# Fitting a helical minibinder to the loops and strands of a KTSC domain

The target, a KTSC domain-containing protein from Enterobacteriaceae, posed a problem of mixed chemistry. Its binding site set a tyrosine, a methionine and a leucine among charged side chains and a loop rich in glycine and serine. A binder had to cover the nonpolar groups without stranding polar atoms away from hydrogen-bond partners. All structures and binding effects described here were computed, and none was tested by experiment.

Target sequence: MPIIISEPYNYEIIEDNVGRHINVMCGSSALFEVKIPLSLSKSMELIQDKNKLNYFLKQVRDNPQKYIK

Starting minibinder, 89 residues: SEELEKELEKLEKEFVKLIIELVKKFMGEEHAEEIRRIYKEVKKEGEFWEFFILVMKYLEKKGASKELKEEAKELYEKYKELIREKMAQ

Predicted structure:
């Protein structure tokens, strides 16, 4: 699985045969991963701007139900 | 449900206990106490997802052996598996 960027146990942006995704480790009391598809433009935004990445991670972690299929 | 949340909390505490015991075995009580402090700080903020990140950073900084780090990762993966199983019920 090609990883584009990652921080261990935190998050990873990956690309597979379906497209780009970000996997985010979430949970205030129980851990779970949230896998979110990314457009190419959104993925580049998160890769290039750490502040925007951190803000996005916070949004996912604050309300993971919004991103769970 | 409140019952599921309590069960998940029990799994979390057992995982943390196992990590602390593992660190004590390999590096001694002083380092195990530091893991306890990390857990306390993380729970104060409600941010348990950060716990293992901080533990592994601490272990790396203190020169933990490859064996210790690998065993800690195995405990982490087993904990995640147990959570998934509990969530599926």
């Amino acid at each position: 699985m090609p990883i584009i960027i990652s921080e261990p146990y935190n998050y990873e942006i990956i690309e597979d045969n379906v497209g780009r995704h970000i996997n985010v480790m979430c949970g205030s009391s129980a851990l779970f991963e949230v896998k979110i598809p990314l457009s190419l433009s959104k993925s580049m935004e998160l890769i290039q701007d750490k502040n925007k990445l951190n803000y996005f991670l916070k949004q996912v972690r604050d309300n993971p139900q919004k991103y769970i299929k | 449900s409140e019952e599921l949340e309590k069960e998940l909390e029990k799994l979390e505490k057992e995982f943390v206990k196992l990590i602390i015991e593992l660190v004590k075995k390999f590096m001694g009580e002083e380092h195990a106490e530091e893991i306890r402090r990390i857990y306390k700080e993380v729970k104060k903020e409600g941010e348990f997802w950060e716990f293992f990140i901080l533990v592994m950073k601490y272990l790396e900084k203190k020169g933990a052996s490859k064996e210790l780090k690998e065993e800690a990762k195995e405990l982490y993966e087993k904990y995640k598996e147990l959570i998934r199983e509990k969530m599926a019920q």

Each step was compared with the parent sequence, meaning the best design up to that point. Residues belong to the binder unless identified as the target's.

## Helix 3 and its surroundings

Step 1 combined Glu47Pro with Phe48Leu, and predicted binding was weaker. Glu47, in a loop, had only grazed target Gly27 and Ser28. Phe48, in helix 3, had rested against target Ser29 and Leu31 while its backbone hydrogen-bonded to that of target Ser28. The variant could not be placed reliably and was dropped. Proline's rigidity or the loss of the ring could have been responsible.

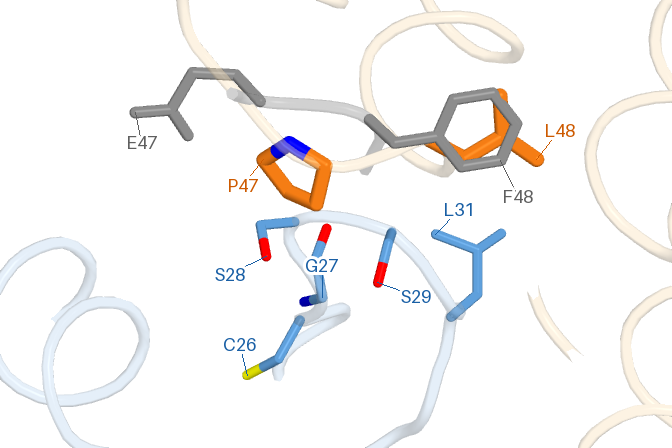
Glu47Pro and Phe48Leu are overlaid on the parent's pose near target Gly27, Ser28, Ser29 and Leu31, with old side chains gray, new ones orange and target residues blue. Each close-up shows one of several predicted models, with close polar atoms joined by dashes; only those that persist from model to model count as bonds in the text.

In step 2, Met56Val was predicted to bind better and entered the parent sequence. Both side chains reached from helix 3 to target Tyr9, so the contacts alone did not explain the gain. Valine, being shorter and less flexible, may have met the ring at a lower cost in lost motion.

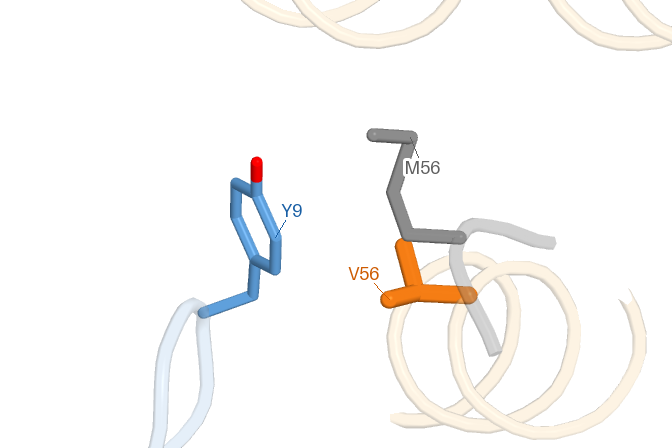
Met56Val is shown beside target Tyr9.

Lys73Trp, in step 3, made predicted binding much weaker and was discarded. Lys73, on helix 4, had made only glancing contact with target Tyr9, and with tryptophan no dependable binding arrangement emerged. The bulky indole may not have fitted where a flexible lysine could bend toward water.

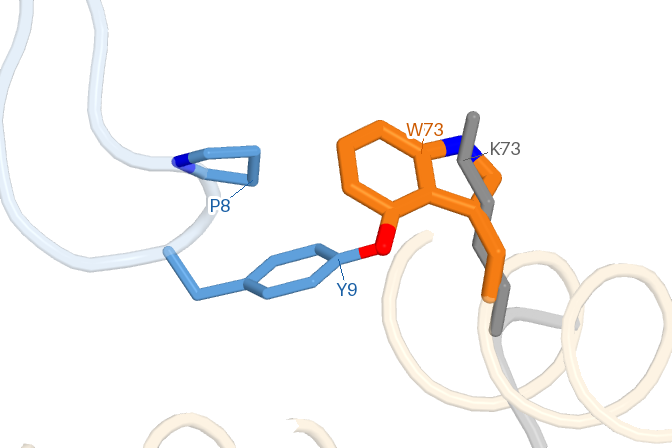
Lys73Trp is shown with target Pro8 and Tyr9.

Step 4 paired Glu12Gln with Phe48Met and left predicted binding about the same, so the parent stood. On helix 1, Glu12 had scarcely met target Ser29, whereas Gln12 hydrogen-bonded to the backbone of target Ser29 and Leu31. Met48 retained the phenylalanine's contacts, adding a backbone hydrogen bond with target Gly27 and packing against target Ser28. Losses elsewhere, including Trp49's contact with target Met25 and Tyr76's with target Leu31, may have offset these gains.

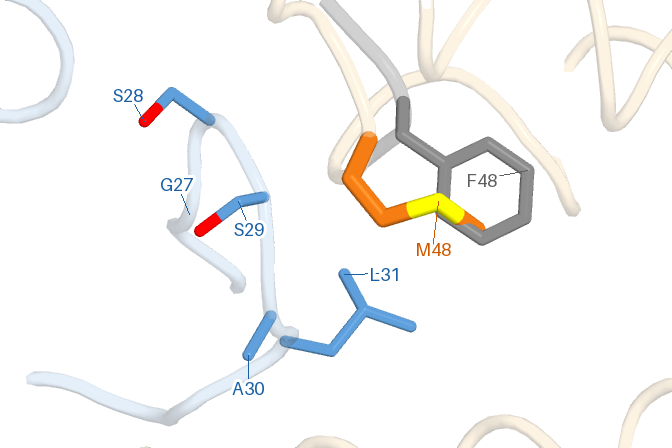
Phe48Met is shown along the target loop from Gly27 to Leu31.

With Phe52Met in step 5, predicted binding grew stronger, and the change was kept. This helix 3 position lay against target Tyr9 before and after, while Ile83 lost contact with target Ala30. No new contact accounted for the result, but pliable methionine may have followed the tyrosine's surface better than a rigid ring.

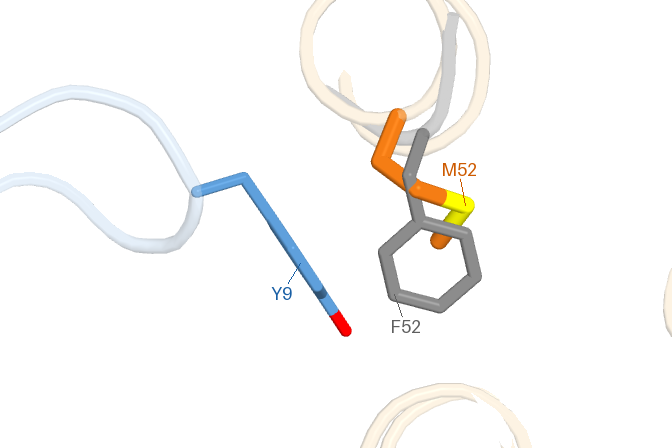
Phe52Met is shown next to target Tyr9.

Step 6 introduced Trp49Ser and Met52Val, and the variant was predicted to bind far worse. Trp49 had spread from helix 3 across target Met25, Cys26, Gly27 and Arg61, with a backbone hydrogen bond to that glycine, and Met52 had touched target Tyr9. With both shortened, the binder had no reliable placement, and the pair was rejected. Losing the broad indole was a plausible cause, although neither change was tested alone.

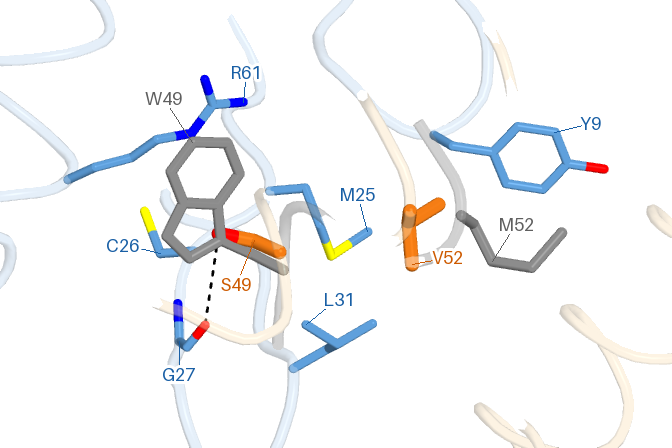
Trp49Ser and Met52Val are shown among target Tyr9, Met25, Cys26, Gly27, Leu31 and Arg61.

## Around target Asn10 and Ala30, and away from the contact surface

Ile53Tyr and Ile83Thr, in step 7, strengthened predicted binding and were both carried forward. Tyr53, on helix 3, preserved the isoleucine's contacts with target Tyr9 and Asn10. On helix 4, Ile83 had just brushed target Leu31, whereas Thr83 settled against target Ala30.

The surrounding interface shifted too. Met87 reached target Ala30, Trp49 reached target Asn10, and Tyr79 hydrogen-bonded to the backbone of target Ser29, while Phe48 and Trp49 gave up some packing on that loop. Helix 4 may have become better seated, but neither change could claim the credit alone.

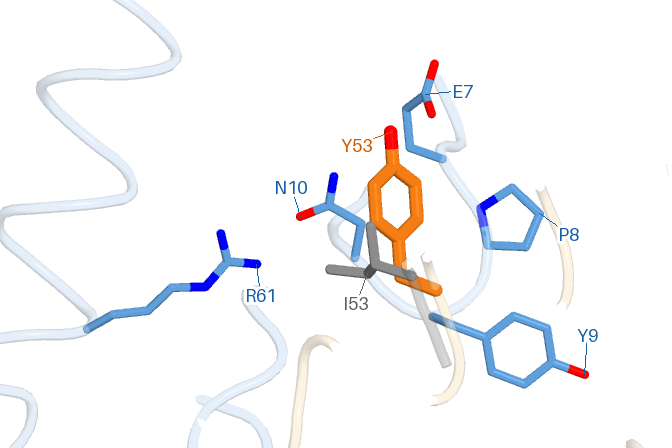
Ile53Tyr is shown with target Glu7, Pro8, Tyr9, Asn10 and Arg61.

Step 8, Phe15Leu, weakened predicted binding and was not kept. Neither residue at this helix 1 position touched the target consistently, and Phe48 regained contact with target Leu31, so the contacts offered no explanation. The larger ring may have supported the binder's own fold.

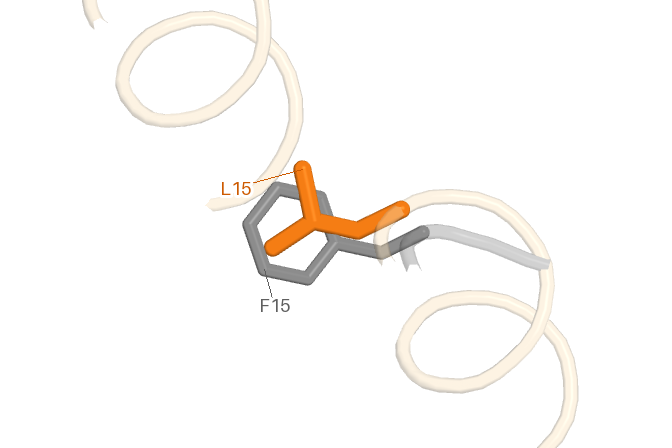
Phe15Leu is shown with no target residue close enough to draw.

In step 9, Tyr53Leu with Tyr79Asn was predicted to bind worse, leaving the parent in place. Leu53 stayed on target Asn10 but exchanged target Tyr9 for Glu7. Asn79, on helix 4, lost the tyrosine's hydrogen bond to the target Ser29 backbone and hardly reached target Leu31, while Met87 left target Ala30. Asparagine may have been too short, though this step could not separate the two changes.

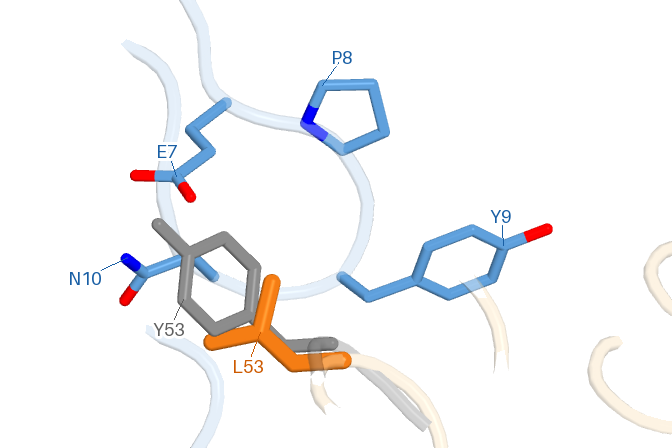
Tyr53Leu is shown beside the target stretch from Glu7 to Asn10.

Step 10 combined Arg37Lys with Tyr53Leu; predicted binding was stronger, and both joined the parent sequence. Position 37, on helix 2, had no lasting target contact with either side chain. Leu53 again lay against target Glu7 and Asn10, and this time Lys57 formed a salt bridge with that glutamate. The smaller leucine may have let the charges approach each other. The comparison also pointed to Tyr79Asn as the likely liability in step 9, although an indirect benefit from Lys37 remained possible.

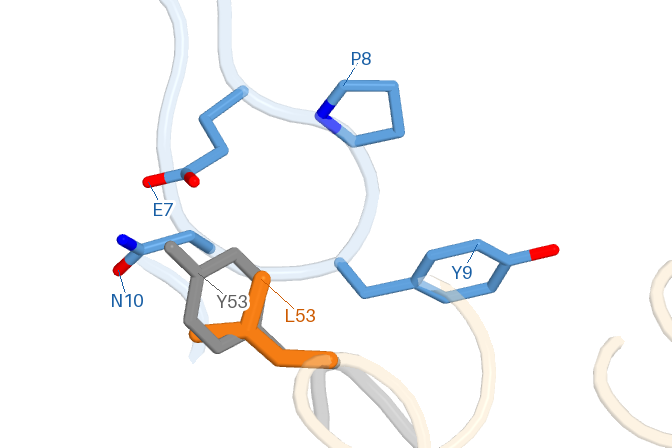
Tyr53Leu is shown facing target Glu7, Pro8, Tyr9 and Asn10.

## The target loop from Gly27 to Leu31

Phe48Ile, in step 11, was predicted to bind much worse and was set aside. Phe48 had rested on target Ser28. Ile48 did too, and it added contacts with target Ala30 and Leu31 and a backbone hydrogen bond with target Gly27. However, Glu12 and Tyr79 lost their hydrogen bonds to target Ser29, and Trp49 left target Asn10. Isoleucine, which branches close to the backbone, seemed to gain local packing at the expense of the wider fit.

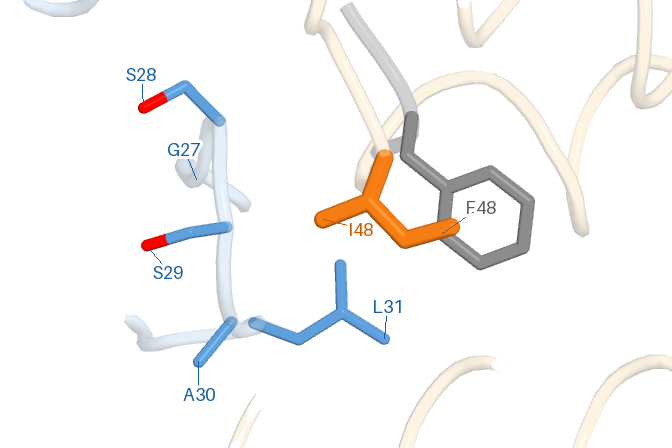
Phe48Ile is shown against target Gly27, Ser28, Ser29, Ala30 and Leu31.

After Tyr79Arg in step 12, predicted binding was far weaker, so tyrosine stayed. Arginine reproduced both the hydrogen bond to the target Ser29 backbone and the contact with target Leu31. Elsewhere, Glu12 lost its bond to target Ser29, Thr83 left target Ala30, and Phe48 traded packing for backbone hydrogen bonds. A flexible, charged chain apparently could reach the same partners without holding the loop as the ring had.

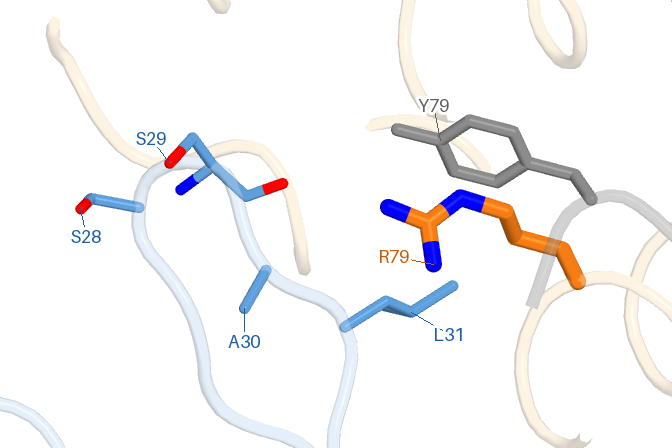
Tyr79Arg is shown near target Ser28, Ser29, Ala30 and Leu31.

Step 13 restored two starting residues through Val56Met and Thr83Ile, and predicted binding weakened. Met56 still met target Tyr9, and Ile83 touched target Leu31 as well as Ala30. Yet Lys80 lost contact with target Leu31, and Tyr79 lost its bond to target Ser29. Neither reversal was kept, and the result agreed with steps 2 and 7 in suggesting that compact side chains suited these positions.

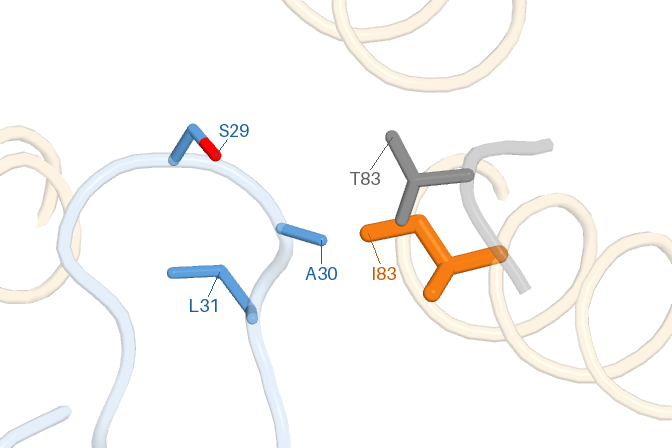
Thr83Ile is shown with target Ser29, Ala30 and Leu31.

Tyr76Met, in step 14, sharply weakened predicted binding and was rejected. From helix 4, Tyr76 had bridged target Tyr9 and Leu31, which lay in separate loops. The methionine variant yielded no trustworthy complex, suggesting that spanning those residues called for a broad, rigid ring.

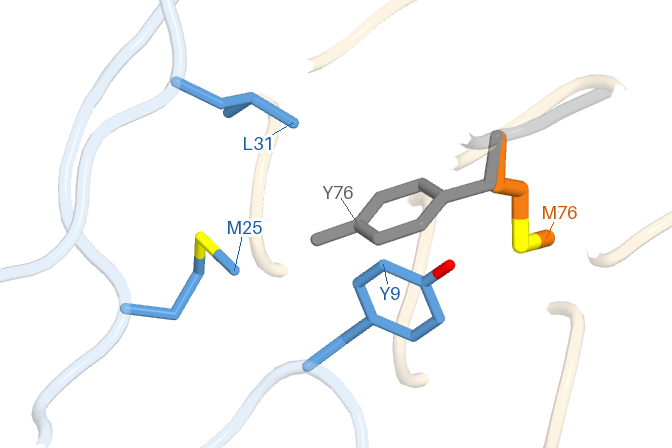
Tyr76Met is shown among target Tyr9, Met25 and Leu31.

Step 15 made the change Phe48Leu alone, and the variant was predicted to bind worse. Leucine packed against target Ser29 instead of Ser28 and formed backbone hydrogen bonds with target Gly27 and Ser28, while Trp49 lost target Asn10. Phenylalanine was retained. As in step 11, added backbone bonding here did not ensure a better overall fit.

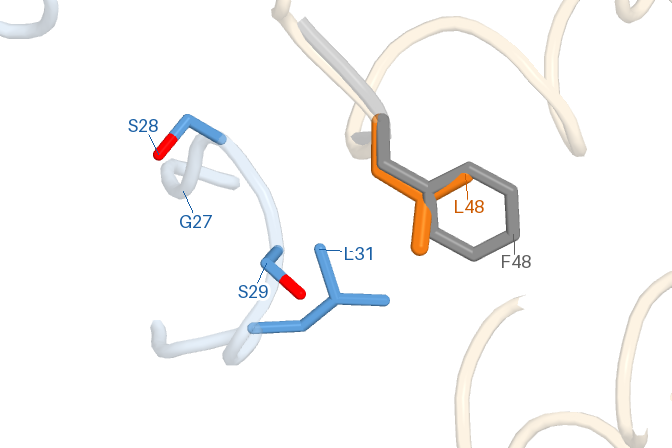
Phe48Leu is shown beside target Gly27, Ser28, Ser29 and Leu31.

## Helix 2 and the patch facing target Glu7

In step 16, Lys40Glu left predicted binding essentially unchanged and was not adopted. Neither side chain at this helix 2 position engaged the target consistently, which probably explained why reversing the charge mattered so little.

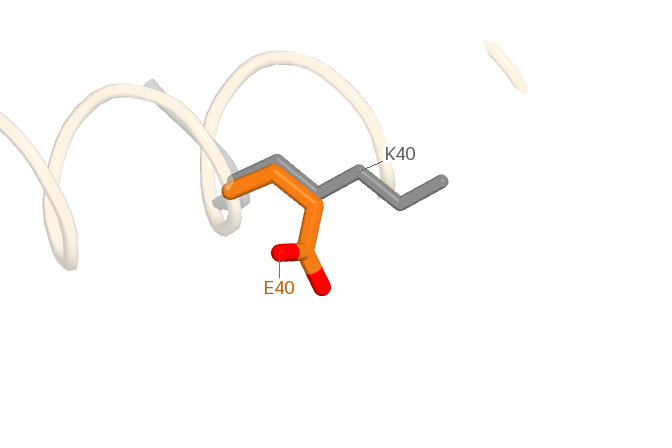
Lys40Glu is shown with no target residue within drawing range.

Leu53Val, in step 17, gave weaker predicted binding, and leucine remained. Valine kept target Asn10 but touched target Tyr9 in place of Glu7. Trp49 lost target Asn10, and the hydrogen bonds from Glu12 and Tyr79 to target Ser29 disappeared. The shorter side chain may have shifted how the whole binder sat.

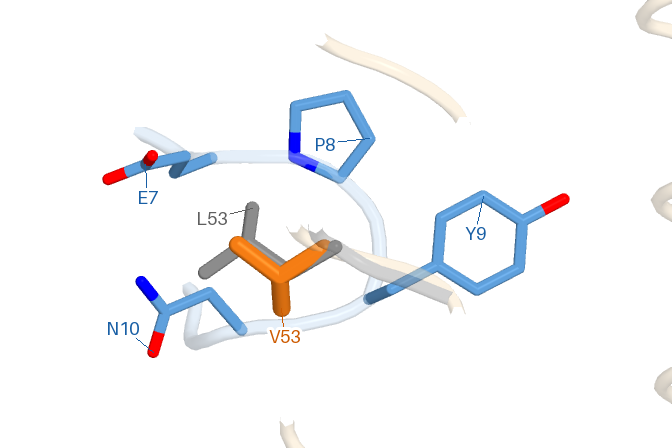
Leu53Val is shown with target Glu7, Pro8, Tyr9 and Asn10.

## The whole interface

The best design came from step 10 and was predicted to bind far better than the start, with a confidently modeled interface. Its net changes were Arg37Lys, Phe52Met, Ile53Leu, Met56Val and Ile83Thr.

Final sequence: SEELEKELEKLEKEFVKLIIELVKKFMGEEHAEEIRKIYKEVKKEGEFWEFMLLVVKYLEKKGASKELKEEAKELYEKYKELTREKMAQ

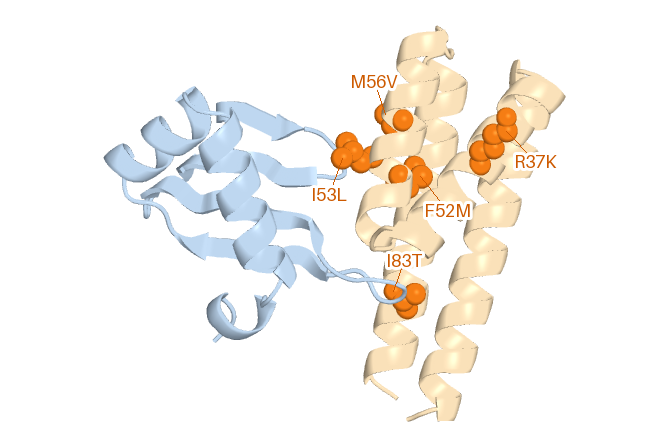
The final complex is shown with the target pale blue, the binder pale orange and the side chains that differ from the start as orange spheres.

The predictions favored an aromatic framework: Trp49 across target Asn10, Met25, Cys26 and Arg61, Tyr76 between target Tyr9 and Leu31, and Tyr79 on target Leu31 and the Ser29 backbone. Against target Ser28, Phe48 fared better than leucine or isoleucine, although methionine was tolerated alongside Glu12Gln.

Around those rings, the models preferred flexible Met52 and compact Val56 on target Tyr9, and medium-sized, nonpolar Leu53 on target Glu7 and Asn10. Small Thr83 appeared to suit target Ala30, though it was never tested alone. Polar support came from Lys57 pairing with target Glu7 and from Glu12 bonding to target Ser29.

The predictions argued against replacing the tyrosines at 76 and 79 with the nonaromatic residues tried, shrinking positions 49 and 52 together, placing tryptophan at 73, or trimming Phe15 or Leu53. They also disfavored new local contacts that came at the cost of the hydrogen bonds to target Ser29.